# An antibody Fv against a UPF0033 domain-containing protein

Our target is a UPF0033 domain-containing protein from Alphaproteobacteria.

Target sequence: MENTPNGLLDAQGLKCPLPVLRARKSIRSIEIGAMLTVLATDPAAPDDFKAFCDQAGHELISSKDVDGVITITLRRGR

Starting heavy chain (HC) and light chain (LC), each numbered sequentially: VH: EVQLVESGGGVVQPGRSLRLSCAASGFTFSRRDMHWVRQAPGKGPEWVAVIYGPVDVPHSADSVKGRFTISRDNSFNTLYLQMNSLGPEDTAVYYCARRPELRPGRDGEKYLDFWGQGTLVTVSS VL: QSVLTQPPSVSGAPGQRVTISCTGSSSNTEFLENMHWYQQLPGRAPKLLIFDDDERPSGVPDRFSGSKSGTSASLAITGLQTEDEAYYYCQSFDSFLTVLVFGGGTKVTVL

In silico complex, binder last:
């Protein structure tokens, strides 16, 4: 049985504003309601993605920093 | 000294399963993104899967999605590839490989700086 | 066919210069990032030769060099030696699909 795929963006090593710019593009490739997982290392990424989700009408689900690798999960709202 | 040693390859019939292992040493295993790459006879390498550390987020190629699962046991520094529903097209040498650490001031490091010796998987009847 | 196209073979005499091209050939080439190169000696695993278009890892001789212009990359080997006879693969990252992609390989033959 085929599931609607969630997306993954590897933005490790990228610095503001590149992770969000890449995510704007990647999120268009998944269905509305699907999840995008973003891997980042820029400490600004959690705040930048919260602002992105607020502006673009997406939902920030979680942001988890483990040893400098930040896993951000957001749901496409539009 | 960095080492990656693959094992678990062999000859199997179509439709069967195999589990590959890769024993790692000489670096902080759980933080590094680890990959499986395969190479069919006479062909170039084909990327199969990655597990991103330290949270262990898996991702795989469309050609194996749903059949192959990458995982690892960070307590034993061992990377795995569970291969189900094997077919002749899966015949290849399977390498584990690692991604380099990010350098300060550099954008992503999306290459493989160390490869194991490989383990051969042959799928034939 | 692979996303990255390489010639199947090139050859040169000892001391000569050879180049190996690697060109994006799909509609997704705009998402391909930096080019990396691997050397594979017979019976061995691939070994990183060039990364980030033009950088050499420690231990790789400076007679190996890389360059990239647009969607096309090149590996050059100057002062060709008999031990350079191997397969050479280019590799990039597709940032849209989040996958590594490899070329089909180029056999370098030393005459």
């Amino acid at each position: 049985m085929e599931n609607t795929p969630n997306g993954l963006l590897d933005a490790q090593g990228l610095k503001c504003p590149l992770p969000v710019l890449r995510a704007r593009k990647s999120i268009r490739s998944i269905e509305i309601g699907a999840m995008l997982t973003v891997l980042a290392t820029d400490p600004a990424a959690p705040d930048d993605f919260k602002a992105f989700c607020d502006q673009a009408g997406h939902e920030l689900i979680s942001s988890k920093d483990v040893d400098g690798v930040i896993t951000i999960t957001l749901r496409r709202g539009r | 000294e960095v080492q990656l040693v693959e094992s678990g390859g062999g000859v199997v019939q179509p439709g069967r399963s195999l589990r590959l292992s890769c024993a790692a040493s000489g670096f902080t295993f759980s933080r590094r993104d680890m990959h499986w790459v395969r190479q069919a006879p006479g062909k170039g390498p084909e990327w199969v899967a990655v597990i991103y550390g330290p949270v262990d987020v898996p991702h795989s190629a469309d050609s194996v999605k749903g059949r192959f699962t990458i995982s690892r046991d960070n307590s034993f520094n061992t990377l795995y590839l569970q291969m189900n529903s094997l077919g002749p097209e899966d015949t290849a040498v399977y390498y584990c490989a690692r991604r380099p650490e990010l350098r300060p001031g550099r954008d992503g490091e999306k290459y493989l700086d160390f490869w194991g010796q490989g383990t051969l998987v042959t799928v034939s009847s | 066919q692979s996303v990255l196209t390489q010639p199947p073979s090139v050859s040169g005499a000892p001391g000569q210069r050879v180049t190996i091209s690697c060109t994006g050939s799909s509609s997704n080439t705009e998402f391909l990032e930096n080019m990396h190169w691997y050397q594979q000696l017979p019976g061995r695993a691939p070994k990183l030769l060039i990364f980030d278009d033009d950088e050499r890892p420690s231990g790789v001789p400076d007679r190996f060099s890389g360059s990239k212009s647009g969607t096309s990359a090149s590996l050059a080997i100057t002062g060709l030696q008999t031990e350079d006879e191997a397969y050479y693969y280019c590799q990039s990252f597709d940032s849209f699909l989040t996958v590594l992609v490899f070329g089909g390989g180029t056999k370098v033959t030393v005459l």

Every structure and effect you will meet comes from a computer model's view of the interface, not from measurement.

## The heavy-chain loops

We begin with HC R31W, in CDR-H1, where the arginine lies against the target's Asp67. In the prediction, this edit seems to hurt binding badly. The model cannot place the variant with confidence, so we have no new contacts to read. A flexible, positive side chain probably suits that acidic loop better than a bulky ring does.

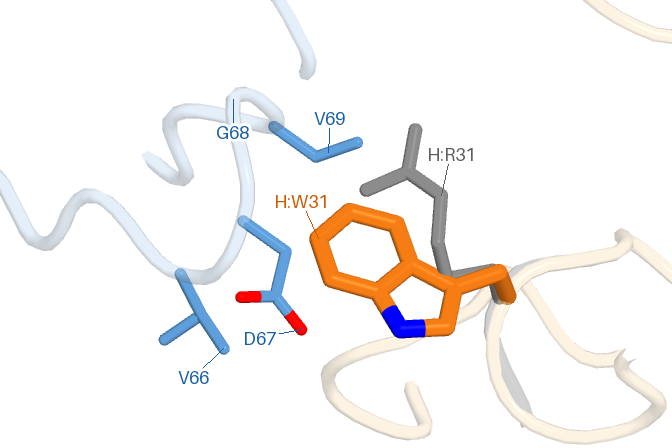
HC R31W, laid onto the earlier pose near the target's Val66, Asp67 and Val69, with the old side chain in gray, the new one in orange and target residues in blue. Only one of the repeated predictions is pictured each time, with dashes for its possible hydrogen bonds; some don't hold up in repeat predictions, and the text doesn't count them.

Round two is HC G108V, in CDR-H3. The glycine sits at the edge of contact with the target's Gln12 and Gly13. The model says valine weakens the interface, and again it offers no reliable pose. Glycine can adopt backbone angles that a branched residue cannot, and the loop may need that freedom.

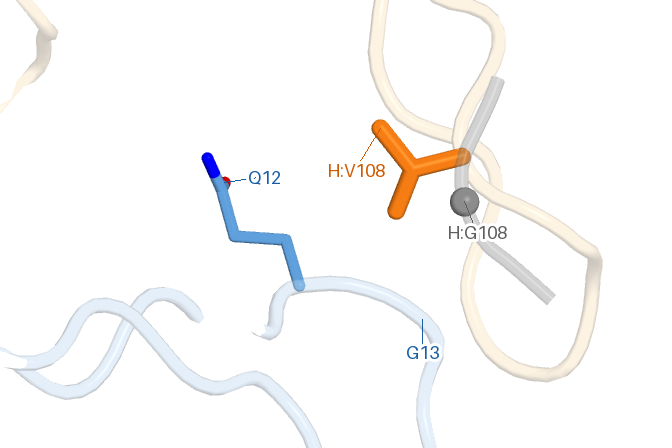
HC G108V, with the target's Gln12 and Gly13.

In the same loop, HC G105F replaces a glycine that just grazes the target's Lys15. This variant is predicted to bind less tightly than the baseline, our best design so far. The ring does pack against the target's Lys15 and Pro43, and HC Arg99 gains a salt bridge to the target's Asp10. But HC Asp107 comes off the target's Leu14, so the added contacts may come at the price of a disturbed loop.

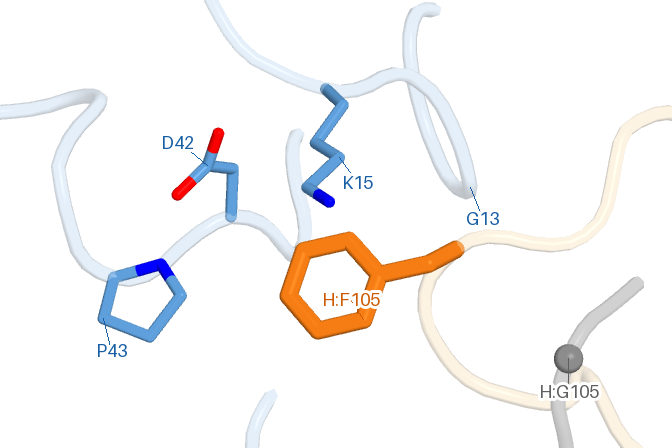
HC G105F, with the old binder laid onto the new pose beside the target's Gly13, Lys15, Asp42 and Pro43.

Now to CDR-H2 and HC Y52S. The tyrosine rests on the target's strand residues Leu8, Asp10 and Leu39, and hydrogen-bonds to that aspartate. Serine is expected to lower affinity sharply, and no dependable pose emerges. It keeps a hydroxyl, but presumably lacks both the reach for the hydrogen bond and the surface to cover the leucines.

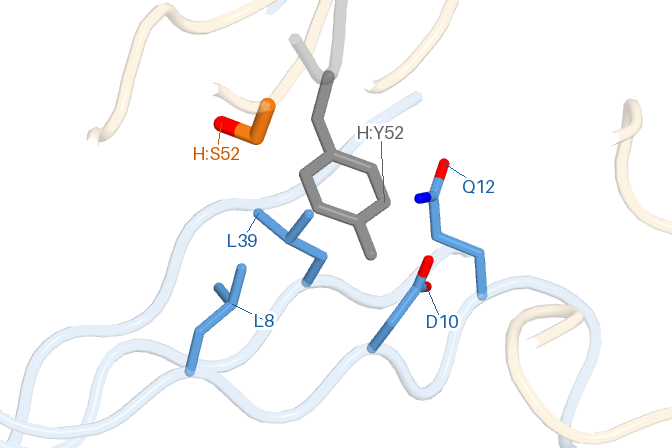
HC Y52S, with the target's Leu8, Asp10, Gln12 and Leu39.

Two residues along comes HC P54F, where the proline nestles against the target's Val66 and Val69. Think of this as a major downgrade to predicted binding. The model cannot settle on a complex. Phenylalanine is hydrophobic, like the valines, but it may be too large here, and it gives up proline's constraint on the backbone.

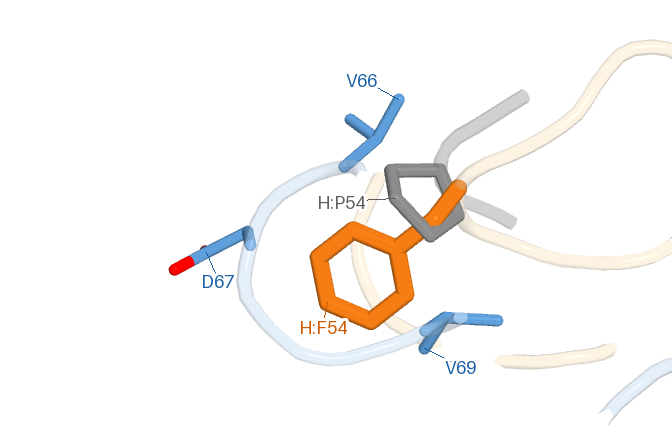
HC P54F, with the target's Val66, Asp67 and Val69.

## The target's helix and the Leu8 strand

Round six crosses to CDR-L1 with LC F31D. The phenylalanine leans on Lys25, in a helix of the target. The computed outcome is an improvement. Aspartate forms a salt bridge with that lysine, although HC Asp107 loses its packing on the target's Leu14. Pairing with the lysine's charge is apparently worth more than lying along its carbon chain. We carry LC F31D forward.

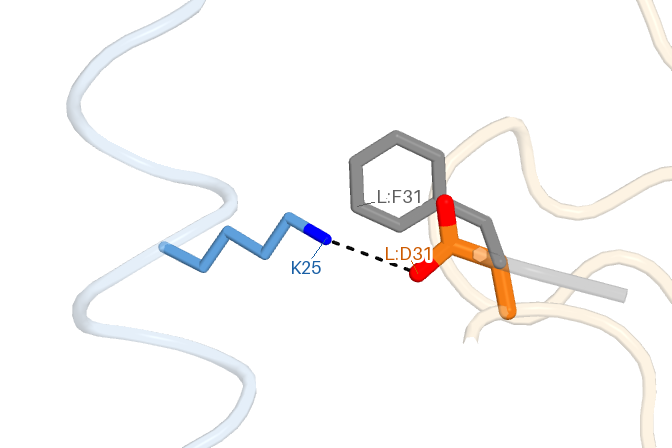
LC F31D, with the target's Lys25.

Next is HC P58I, at a CDR-H2 proline with no consistent target contact. This edit seems to help modelled binding. The isoleucine makes no lasting contact either, but other residues do. HC Val57 now packs on the target's Leu8, LC Glu30 pairs with the target's Lys25, and LC Phe96 reaches the target's Ser26, while HC Gly108 loses a backbone hydrogen bond to the target's Gln12. Removing the proline may let the loop settle differently. HC P58I joins the baseline.

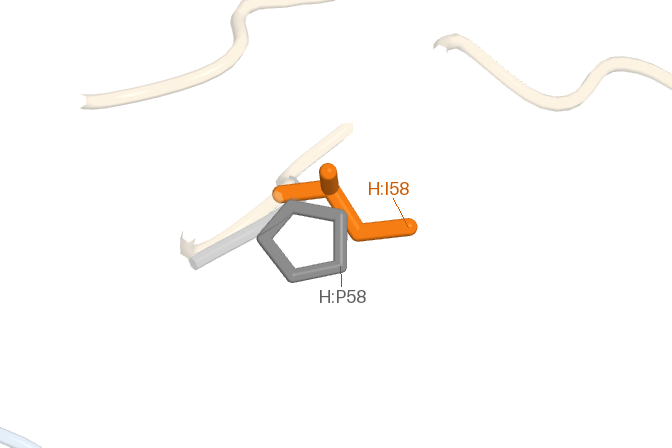
HC P58I, with no target residue near enough to draw.

In CDR-L3 we try LC T98N. The threonine packs on the target's Leu8 and hydrogen-bonds to its backbone. The model says the edit leaves the interface about as strong as before. Asparagine keeps the packing and bonds to the backbone of the target's Asp10 instead, while HC Tyr52 loses its hydrogen bond to that residue. It looks like an even trade, and the threonine stays.

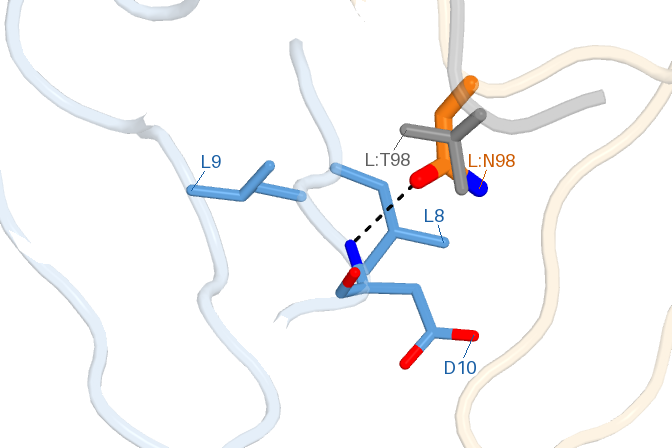
LC T98N, with the target's Leu8, Leu9 and Asp10.

Round nine is HC V57R, at the CDR-H2 valine that now touches the target's Leu8. This variant is predicted to bind far less tightly than the baseline. The arginine leaves the leucine and lies against the target's Thr37. A long, charged side chain is probably a poor substitute for a compact one on this hydrophobic patch.

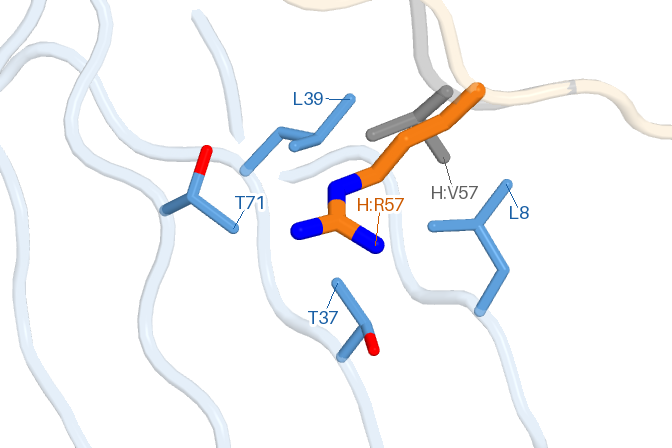
HC V57R, with the target's Leu8, Thr37, Leu39 and Thr71.

## The heavy chain at the valine pair and the Gln12 loop

HC P54A returns us to the proline on the target's Val66 and Val69, this time with a small replacement. Alanine is expected to lower affinity. It touches only the target's Val69, and HC Val55 slides from the target's Val66 to its Leu39 and Val69. HC Asp56 meets the target's Met1, and LC Glu30 loses its salt bridge. Since going smaller also costs us, proline's particular shape and stiffness are likely what matter.

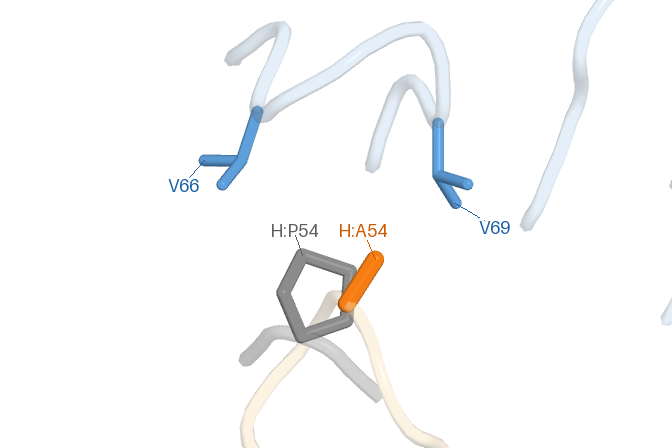
HC P54A, with the target's Val66 and Val69.

Back in CDR-H3, HC L102R changes a leucine that packs on the target's Gln12. Think of it as a downgrade to predicted binding. Arginine packs on the same glutamine, so the contacts do not explain the loss. It may simply bring a charge that finds no partner.

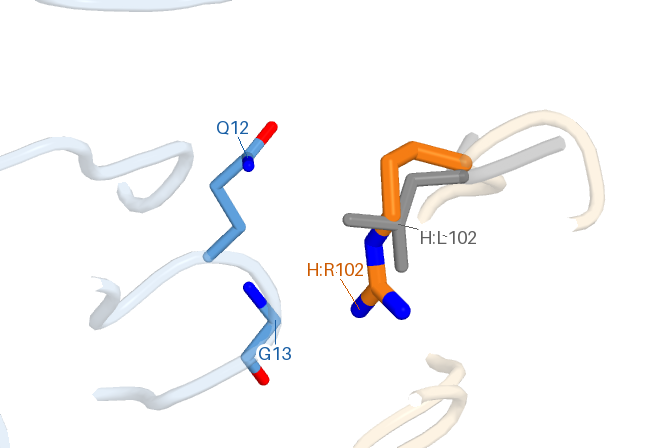
HC L102R, with the target's Gln12 and Gly13.

Round twelve is HC D107P, also in CDR-H3. By now this aspartate only brushes the target's Leu14. The computed outcome is a gain in binding. Proline packs against the leucine, plausibly because a nonpolar ring suits it better than a carboxylate does, and it may also steady the loop. HC P58I and LC F31D are now joined by HC D107P in the baseline.

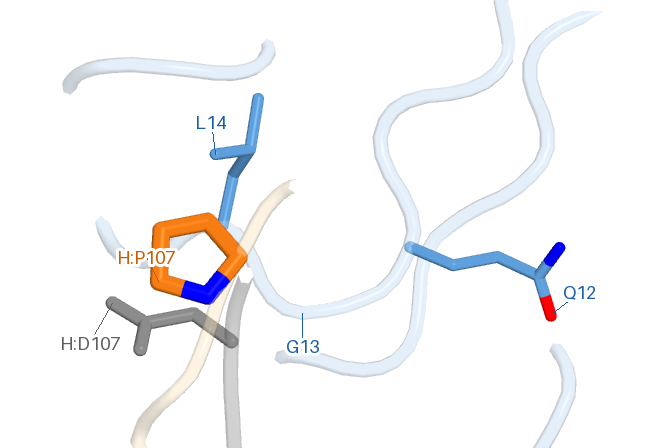
HC D107P, with the target's Gln12, Gly13 and Leu14.

HC P54H offers a polar ring to the target's Val66 and Val69, in place of the proline that touches both. In the prediction, it seems to hurt binding severely. Histidine keeps only the target's Val69, HC Val55 moves from the target's Val66 to its Leu39, and LC Glu33 loses its salt bridge to the target's Arg22. HC Arg99 and HC Leu102 pick up the target's Asp10 and Thr41, respectively, but that does not compensate. All three replacements point to a snug site, with large rings costing more than alanine.

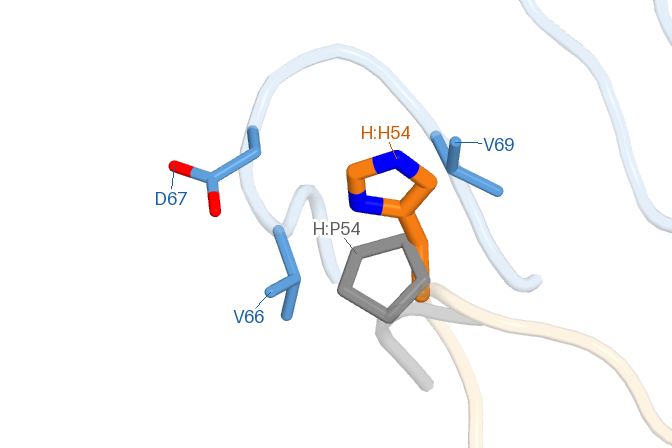
HC P54H, with the target's Val66, Asp67 and Val69.

Round fourteen makes three edits together: HC D33T, HC D56G and HC P100A, one in each heavy-chain CDR. HC Asp33, which began with a hydrogen bond to the target's Gln12, now hardly reaches it, and the other two have no regular target contact. The model says the trio strengthens the interface.

None of the new residues holds a contact of its own. HC Arg99 gains its salt bridge to the target's Asp10, while three contacts go: HC Tyr52 with the target's Leu8, HC Val55 with its Val66, and LC Glu30 with its Lys25. Removing two negative charges may ease the approach to an acidic part of the target, but we cannot credit any single edit. All three go into the baseline.

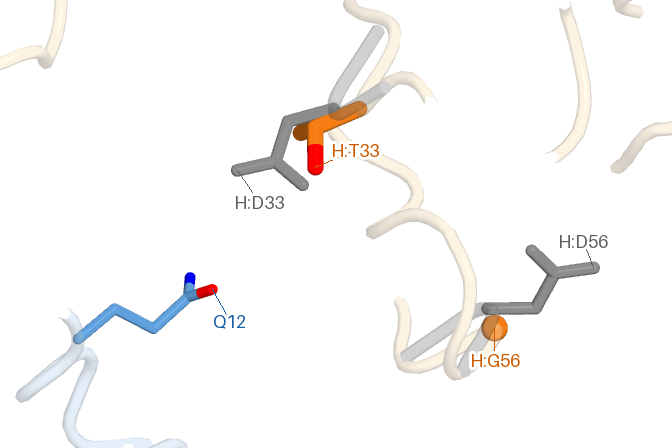
HC D33T and HC D56G, with the target's Gln12.

## CDR-L1 and the target's Lys25

LC N28R changes an asparagine that makes only glancing contact with the target's Lys25. This variant is predicted to bind about as tightly as the baseline. The arginine has no stable contact with the target, which may be why its charge does little. We keep the asparagine.

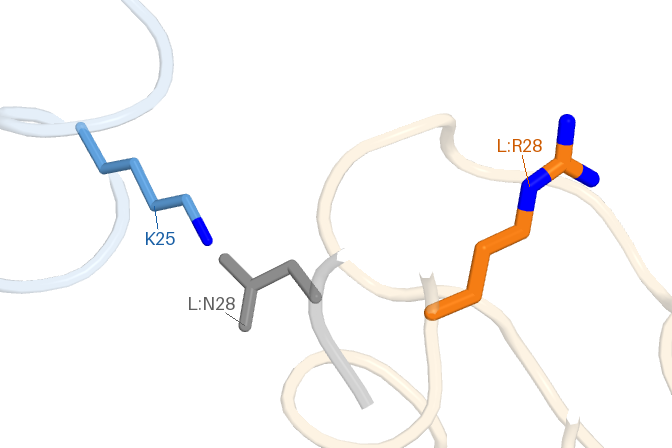
LC N28R, with the target's Lys25.

LC D31P replaces the aspartate that is salt-bridged to the same lysine. It is expected to lower affinity. Proline makes no sustained target contact, and although HC Ile58 gains packing and a backbone hydrogen bond with the target's Asn3, that falls short. Aspartate has now outdone both phenylalanine and proline, which suggests that the charge is what counts.

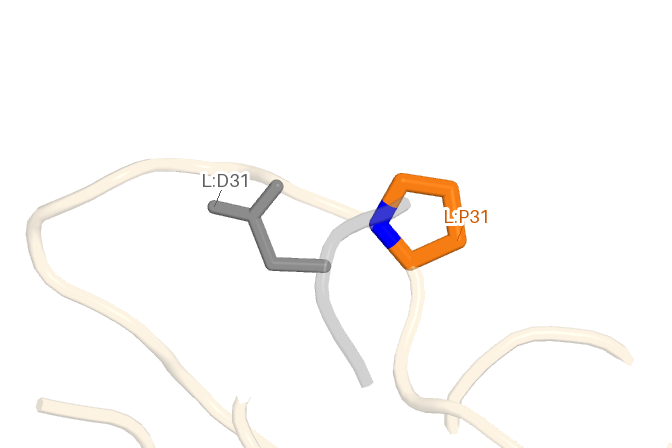
LC D31P, with the old binder laid onto the new pose and no target residue close enough to show.

## The whole interface

The best design is the one from round fourteen, carrying LC F31D and HC D33T, D56G, P58I, P100A and D107P. Its predicted binding is far better than the starting design's, and the model is confident of its interface.

Final sequences: VH: EVQLVESGGGVVQPGRSLRLSCAASGFTFSRRTMHWVRQAPGKGPEWVAVIYGPVGVIHSADSVKGRFTISRDNSFNTLYLQMNSLGPEDTAVYYCARRAELRPGRPGEKYLDFWGQGTLVTVSS VL: QSVLTQPPSVSGAPGQRVTISCTGSSSNTEDLENMHWYQQLPGRAPKLLIFDDDERPSGVPDRFSGSKSGTSASLAITGLQTEDEAYYYCQSFDSFLTVLVFGGGTKVTVL

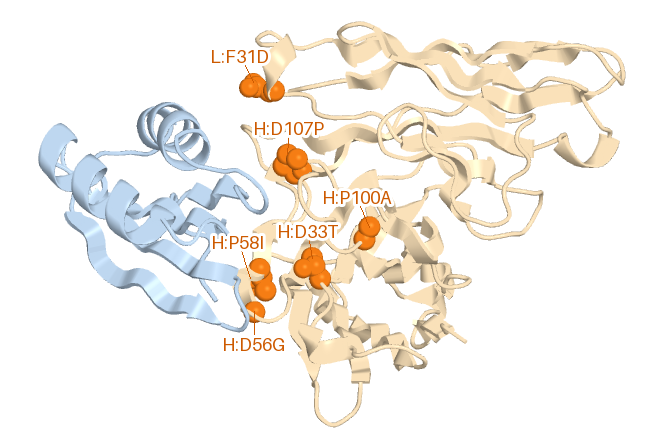
The final complex, with the target in pale blue, the binder in pale orange and the side chains that differ from the start as orange spheres.

So what does this target want? On its strands, the predictions favor close-fitting, largely nonpolar side chains: HC Pro54 against the target's Val66 and Val69, HC Val55 beside it, and HC Val57 and His59 on the target's Leu8. They favor the ring and hydroxyl of HC Tyr52 at the target's Leu39 and Asp10, an aspartate also met by HC Arg99 and Lys110. At LC position 98, either threonine or asparagine can bond to the target's backbone.

On the helix, they favor acids facing bases: LC Asp31 for the target's Lys25 and LC Glu33 for its Arg22, with LC Phe96 packed alongside. At the target's loops, they prefer HC Leu102 on Gln12, and proline over aspartate at HC position 107, though its contact with the target's Leu14 does not persist in the final model.

The predictions argue against shrinking HC Tyr52, replacing HC Pro54, putting arginine at HC position 57 or 102, and adding bulk at HC Arg31, Gly105 or Gly108. They also suggest looking just outside the contact surface, since several favored edits never hold on to the target themselves.